# Side-chain changes in a minibinder against a Streptomyces I36 peptidase inhibitor

The starting design was an 88-residue minibinder that sat against a Streptomyces protein of peptidase inhibitor family I36, using its helices and an extended connecting segment.

Target sequence: MSSWTKRAATTVSGMALVAGSLLAGAPSAQAAGACASDALCIYDGSSFTGKKISSRSTNSCFSTSSYDFDWIASYKNNLPVKAIVWVPHDKYPWFREARTFPAGGFSSRIGVDGLGGEYYDQVCMGNAKPWG

Starting binder sequence: DELKIFRKELQEAYDEMVEEGFSLEEIKQGLKYKAMIIFNRFVPKHELKEEIDITEIQKEEEKLKKVYQKALEEFMKKNLPKVKEKNQ

Structure prediction before any mutation:
């Protein structure tokens, strides 16, 4: 499986009310109670579906590659701090910021294939950075 | 042991970056990047069926990371002055 599969599924959702059909099969009760009020939650399906990783840490990083997790398709950030997805730079031997999840923010569809799903990608909460 | 491998691979990355002519700042960033890559190989993987709260796992990973971060800091203190002399 590659990140292309999630991108293709995301692209098709623009024609069909994907949220309607997927949400009808999975009542929104999961979305309403799925992320603790003081946690970051990332999901490998759009509209807060699929596998979920949650964390209450406000100053730490983690890699999705440590947890049978494909890539971030949706998120809810109920932390009082931002979270940033860092990826290796294409040209230089260091990390760059790929996406910010603002404190209190959410997205039912990230819109970028493969976000946070590569082996070396890092999700960092607060002011944490990949190894400083 | 894993820490010995970590130090060896840092040395290899450092030698490559010096040979390629990277600046001091580029070498510092590259060593941090390489340290994270090596550390991720030694961090336990966890089964995820539907959901997991990783808060406590992150606390344990931070303890382990501090050991490797100290090794990285020691490596940089020993080797980076050599780059300063070359790059000045």
């Amino acid at each position: 499986m590659s990140s292309w599969t999630k991108r293709a599924a995301t692209t098709v959702s623009g024609m069909a009310l994907v949220a309607g059909s997927l949400l009808a099969g999975a009542p929104s009760a999961q979305a309403a109670g799925a992320c603790a009020s003081d946690a970051l939650c990332i999901y490998d399906g759009s509209s807060f579906t699929g596998k979920k990783i949650s964390s209450r840490s406000t100053n730490s990083c983690f890699s999705t590659s440590s947890y049978d997790f494909d890539w971030i398709a949706s998120y809810k950030n109920n932390l009082p701090v931002k979270a940033i997805v860092w990826v290796p730079h294409d040209k230089y031997p260091w990390f760059r910021e790929a996406r910010t999840f603002p404190a209190g923010g959410f997205s039912s569809r990230i819109g970028v294939d493969g976000l946070g799903g590569e082996y070396y990608d890092q999700v960092c909460m607060g002011n944490a950075k990949p190894w400083g | 042991d894993e820490l010995k491998i970590f130090r060896k691979e840092l040395q290899e990355a450092y030698d490559e970056m010096v040979e390629e002519g990277f600046s001091l700042e580029e070498i510092k960033q590259g060593l941090k990047y390489k340290a994270m890559i090596i550390f991720n190989r030694f961090v336990p993987k966890h089964e995820l069926k539907e959901e997991i709260d990783i808060t406590e796992i992150q606390k344990e990973e931070e303890k382990l990371k501090k050991v490797y971060q100290k090794a990285l800091e020691e490596f940089m203190k020993k080797n980076l002055p050599k780059v300063k002399e070359k790059n000045q």

The binder's second helix lay against target Pro93, Trp94, Phe95 and Tyr120, and side chains from all three helices surrounded target Trp131. The connecting segment paired, backbone to backbone, with the target strand at Lys52 and Ser54, while binder Leu48, Ile52 and Ile54 covered target Ile53 and Tyr67. The beginning of the third helix met a serine-rich patch.

All structures and effects described here came from calculations on the interface, and none was measured. Each design was compared with the reference, the best design up to that point.

## Q58H and E62P

Changing Q58H and E62P together in the third helix decreased predicted affinity, and neither was kept. Binder Gln58 had hydrogen-bonded to target Ser55, Ser57 and the Cys61 backbone; histidine kept the serine bonds and exchanged Cys61 for Ser60. Binder Pro62 lost the glutamate's bond to target Ser60. Proline lacks the amide hydrogen that a helix relies on and may have strained this one, although the pairing left the cause uncertain.

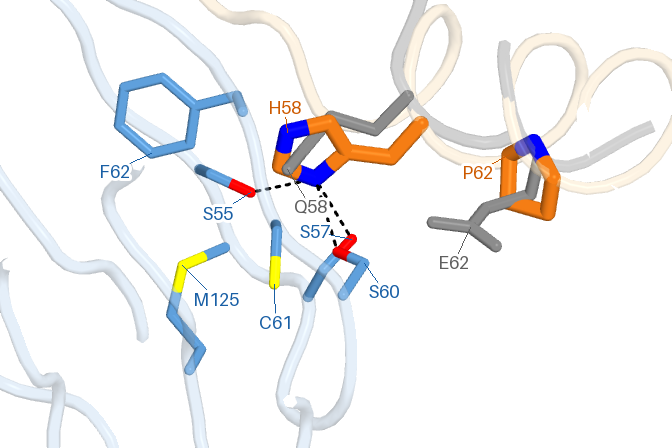
Q58H and E62P near target Ser55, Ser57, Ser60 and Cys61, with old side chains gray, new ones orange and target residues blue. Only one of the repeated predictions is pictured each time, with dashes for its possible hydrogen bonds; a bond that most other predictions lack is treated as absent in the text.

## Y33S and M36T

The calculation favored Y33S with M36T, and this design became the reference. In the second helix, Tyr33 had rested against target Pro88, Pro93, Trp94 and Phe95. Serine stayed against Trp94 and Phe95 and hydrogen-bonded to the latter's backbone. Binder Thr36 kept the methionine's contacts with target Phe95, Gln122 and Trp131, trading Tyr120 for Pro130, and binder Ile37 also reached Phe95. Smaller side chains may have let the helix settle closer, but neither change could be credited alone.

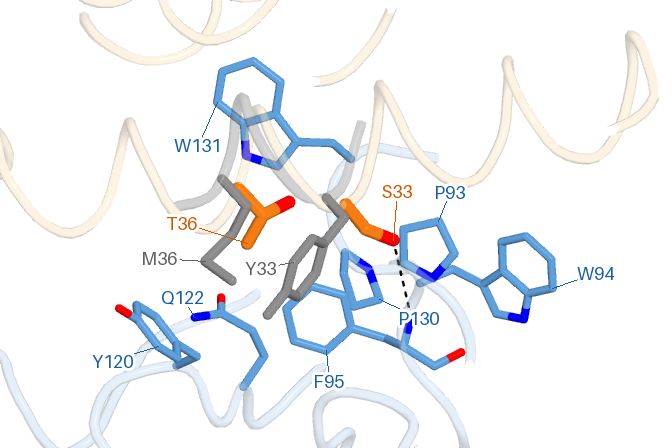
Y33S and M36T among target Trp94, Phe95, Tyr120, Pro130 and Trp131.

## E47D

E47D left predicted affinity about the same and was not retained. Binder Glu47, in the loop after the second helix, had only grazed target Asp68, and the shorter aspartate found no lasting partner. A new contact between binder Ile57 and target Tyr67 brought no evident benefit.

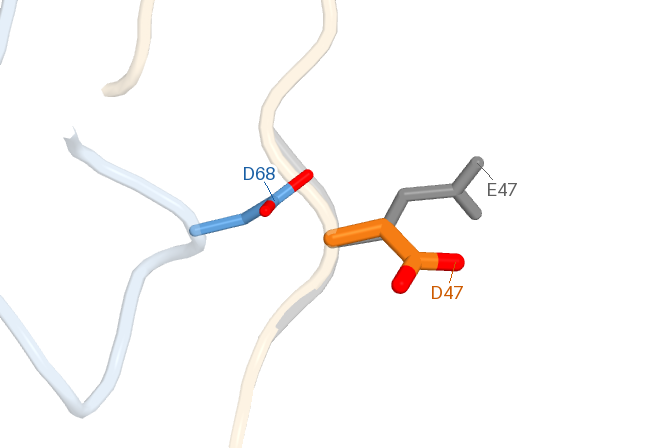
E47D beside target Asp68.

## R41S

With R41S, predicted affinity increased, and the change was carried forward. Arg41, in the binder's second helix, had lain against target Tyr119, whereas serine hydrogen-bonded to target Arg7. Replacing a long, positive side chain with a small hydroxyl-bearing one plausibly made it easier for the target's arginine to approach.

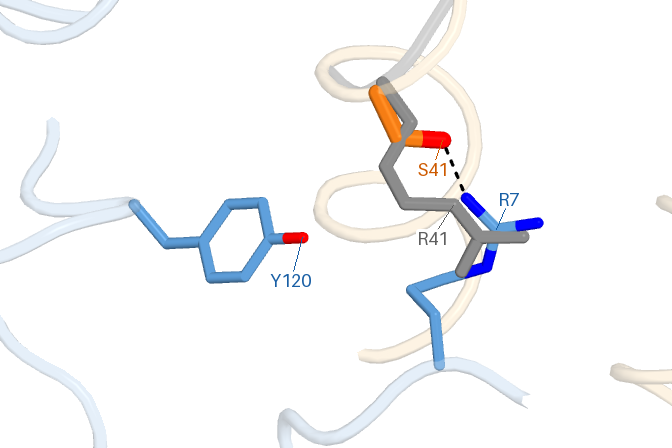
R41S with target Arg7 and Tyr120, the old binder superimposed on the new pose.

## I57L

The calculation was indifferent to I57L, so isoleucine stayed. Both isomers only brushed target Tyr67 from the third helix, consistent with a peripheral position. Added contacts elsewhere, from binder Ser41 to target Arg7 and from binder Ile52 to target Ser54, did not shift the outcome.

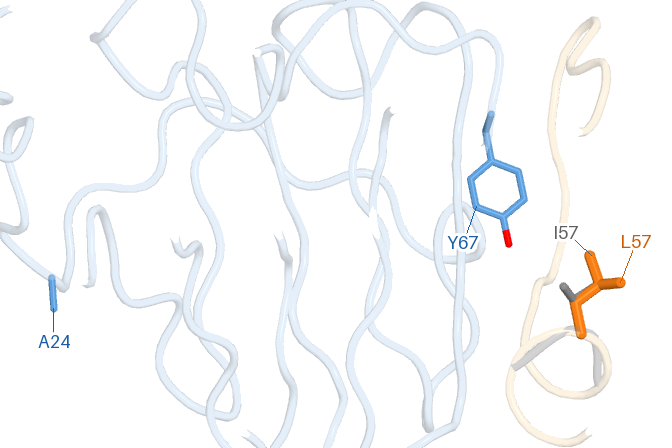
I57L near target Ala24 and Tyr67.

## N40Q

N40Q increased predicted affinity and entered the reference. From the second helix, Asn40 had scarcely reached target Ser63 and Gln122. Glutamine hydrogen-bonded to both, as well as to target Ser65 and the Tyr119 backbone, and lay against Tyr120. Because the amide group was the same, the gain probably came from the extra methylene, which put it within reach of these polar partners.

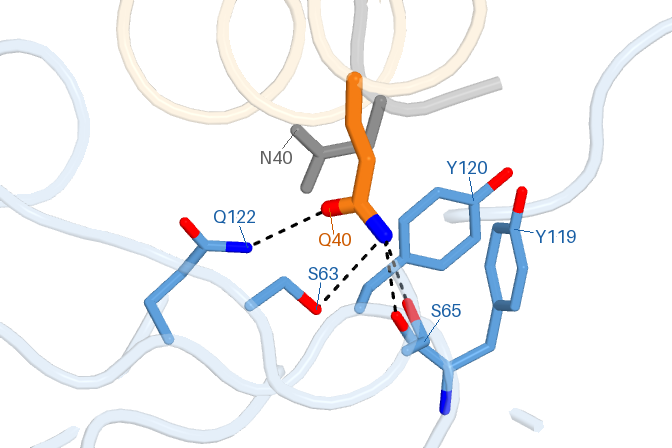
N40Q among target Ser63, Ser65, Tyr119, Tyr120 and Gln122.

## Y68F

Y68F was neither favored nor disfavored, and the reference stood. Either ring rested against target Trp131 from the third helix, suggesting that the aromatic surface made the contact and the hydroxyl added little.

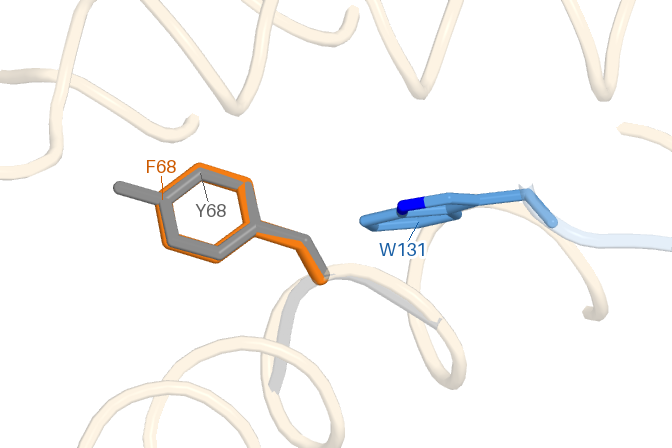
Y68F beside target Trp131.

## E47V

Predicted affinity held steady with E47V, which was set aside. The glutamate's marginal contact with target Asp68 gave way to an equally marginal one between valine and target Ala19. Removing a negative charge near the target's aspartate thus offered no apparent advantage.

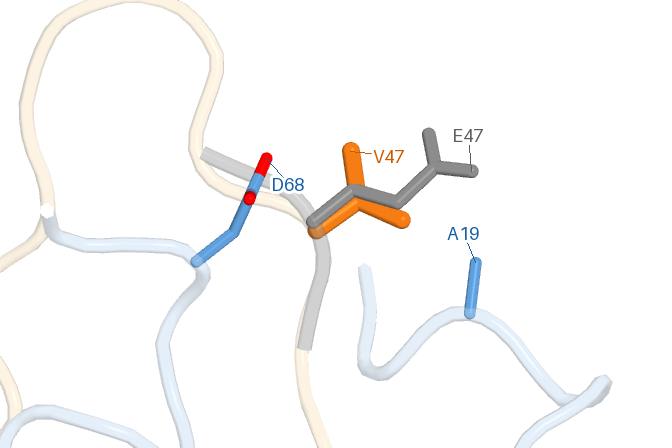
E47V with target Ala19 and Asp68.

## K45R and E51K

Together, K45R and E51K produced no clear change in predicted affinity and were not adopted. In the binder loop, Arg45 kept the lysine's contact with target Ser66, adding a salt bridge to Asp68 and hydrogen bonds to the backbone of Ser65, Ala16 and Val18. Binder His46 and Glu47 also engaged target Val18. On the binder strand, Lys51 still touched target Lys52 but lost the glutamate's salt bridge. Gain and loss may have cancelled, or both may have mattered little.

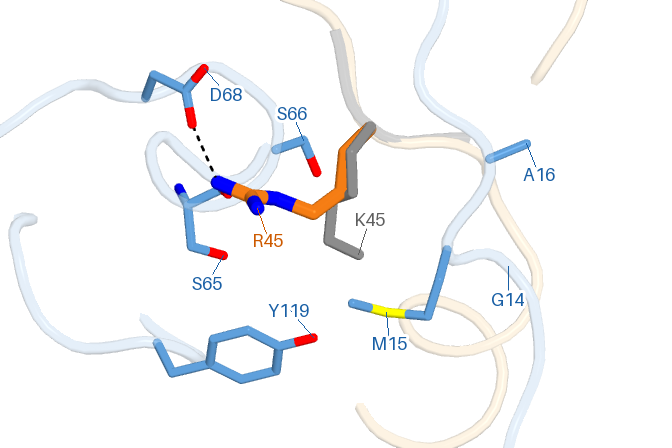
K45R near target Ala16, Ser65, Ser66 and Asp68.

## E61N

The E61N design came out level with the reference and did not replace it. Glu61, in the third helix, had been at the fringe of target Tyr67, and asparagine made no persistent contact, so there was apparently little to lose.

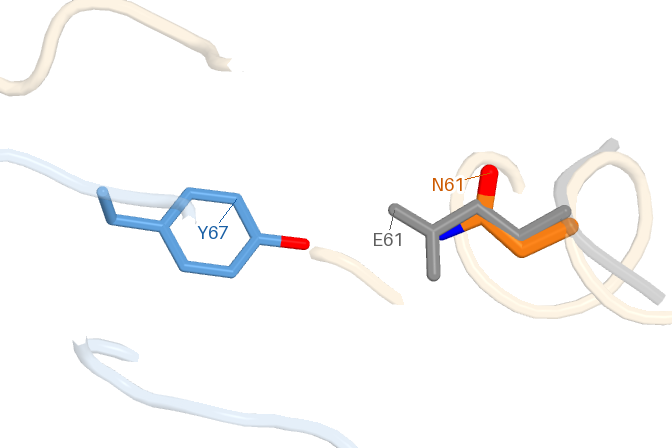
E61N near target Tyr67.

## Q58N

Q58N had no appreciable effect on predicted affinity, and glutamine remained. In the reference, binder Gln58 hydrogen-bonded to target Ser55 and the Cys61 backbone. The shorter amide kept Cys61 and switched to Ser60, which lost its bond to binder Glu62. Binder Thr36 gained a bond to the backbone of target Pro130. The polar contacts seemed to rearrange without net benefit.

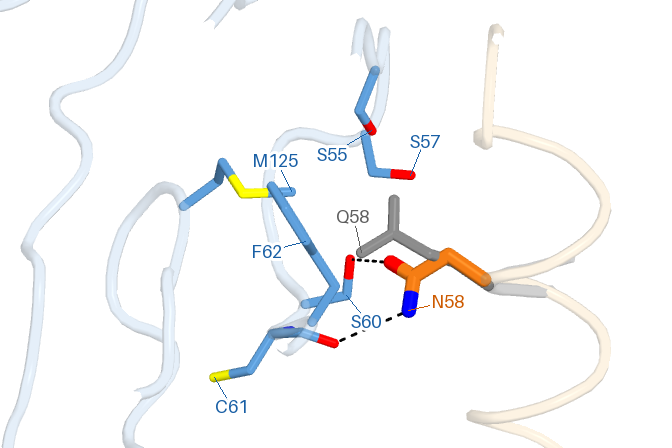
Q58N among target Ser55, Ser57, Ser60 and Cys61.

## E62A

The calculation showed no preference for or against E62A, and it was not kept. Alanine gave up the hydrogen bond to target Ser60, and binder Ser33 lost its bond to the backbone of target Phe95. This tolerance suggested that losing the glutamate's bond did not by itself explain the earlier decrease with Q58H and E62P.

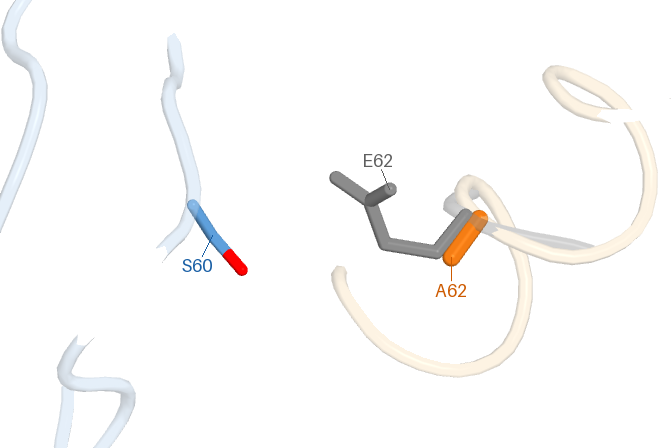
E62A beside target Ser60.

## E47N

After E47N, predicted affinity was essentially unchanged, as was the choice of reference. Asparagine lost the glutamate's faint contact with target Asp68 and formed no stable replacement. The bond from binder Ser33 to target Phe95 again disappeared without evident cost.

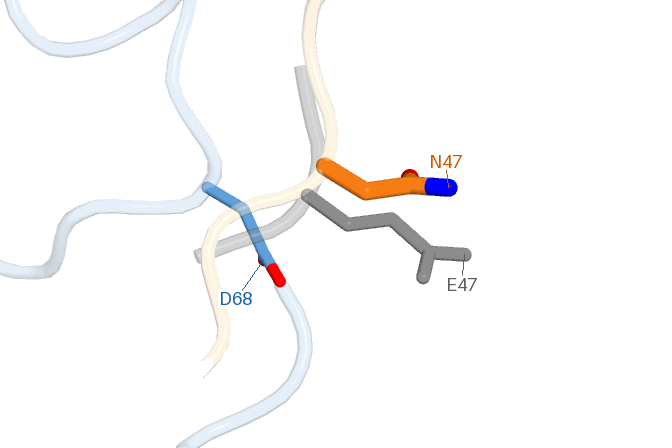
E47N near target Asp68.

## Q58D

Q58D proved neutral in the calculation and was not carried forward. Aspartate lost the glutamine's hydrogen bonds and merely skimmed target Ser57, Ser60, Cys61 and Met125. Binder Glu62 also let go of target Ser60. The hydrogen bonds at this patch therefore appeared dispensable, perhaps because water could replace them.

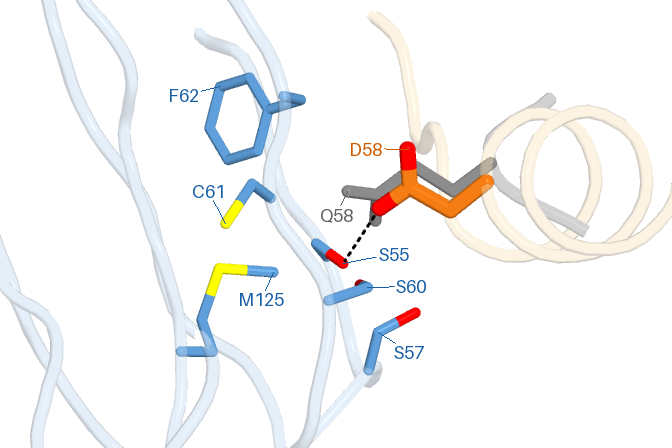
Q58D with target Ser55, Ser57, Ser60, Cys61 and Met125.

## E50D

E50D made little difference to predicted affinity, and the reference kept glutamate. This binder loop position bonded to target Lys52 through the backbone of both residues, an interaction that survived shortening of the side chain.

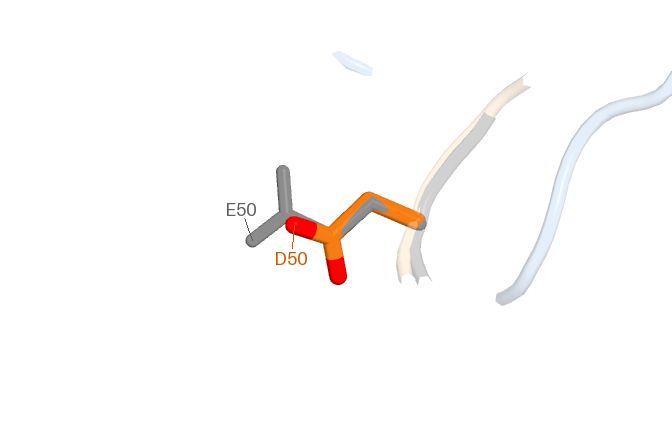
E50D, with no target residue close enough to be drawn.

## I37F and E51D

Combining I37F and E51D decreased predicted affinity sharply, and both were discarded. In the second helix, Ile37 had fitted against target Trp4, Thr5, Phe95 and Tyr120. Phenylalanine kept the last two and reached Pro88 but lost Trp4 and Thr5. Binder Ser33 also parted from target Trp4 and Trp94, and binder Glu9 lost its salt bridge to target Arg7.

On the strand, binder Asp51 touched target Lys52 without the former salt bridge, while binder Ile52 gained a bond to target Ser54. Losing that bridge had been tolerated with K45R and E51K, which pointed to the bulky ring disturbing the fit of the helix, although neither change was tested alone.

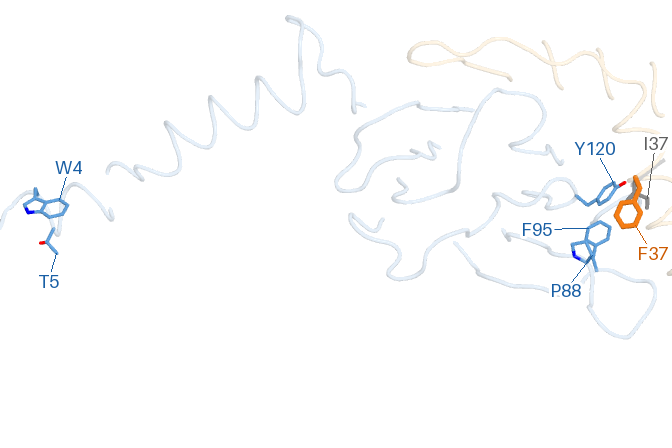
I37F among target Trp4, Thr5, Pro88, Phe95 and Tyr120.

## The final design and the target's preferences

The best design carried Y33S, M36T, N40Q and R41S. The calculation strongly favored it over the start, and its interface was predicted with confidence.

Final binder sequence: DELKIFRKELQEAYDEMVEEGFSLEEIKQGLKSKATIIFQSFVPKHELKEEIDITEIQKEEEKLKKVYQKALEEFMKKNLPKVKEKNQ

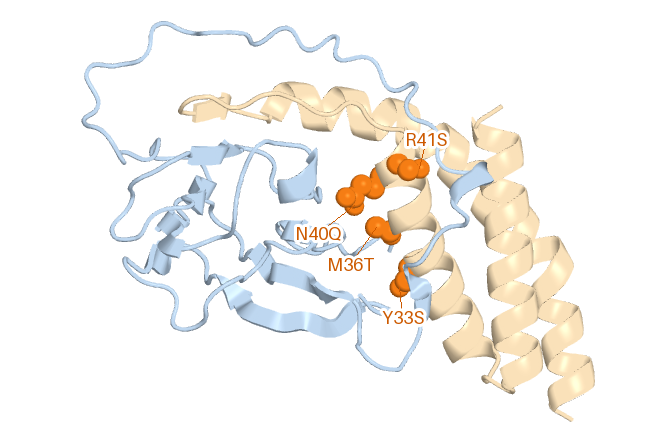
The final complex, with the target pale blue, the binder pale orange and side chains that differ from the start as orange spheres.

The predictions favored a second helix with small hydroxyl-bearing residues at binder positions 33 and 36, tested as a pair, against the target's aromatic surface. They also favored a glutamine at 40, long enough to reach target Ser63, Ser65 and Gln122, and a serine at 41 beside target Arg7. The favored designs preserved the backbone pairing at binder positions 50 to 54, the nonpolar binder residues Leu48, Ile52 and Ile54, and the enclosure of target Trp131 by binder Phe6, Phe39, Tyr68 and Leu72.

Single changes at binder positions 47, 50, 57, 58, 61, 62 and 68 were tolerated but brought no predicted gain. The features to avoid, inferred only from paired changes, were proline within the third helix at 62, alongside histidine at 58, and especially a bulky ring at 37, alongside aspartate at 51.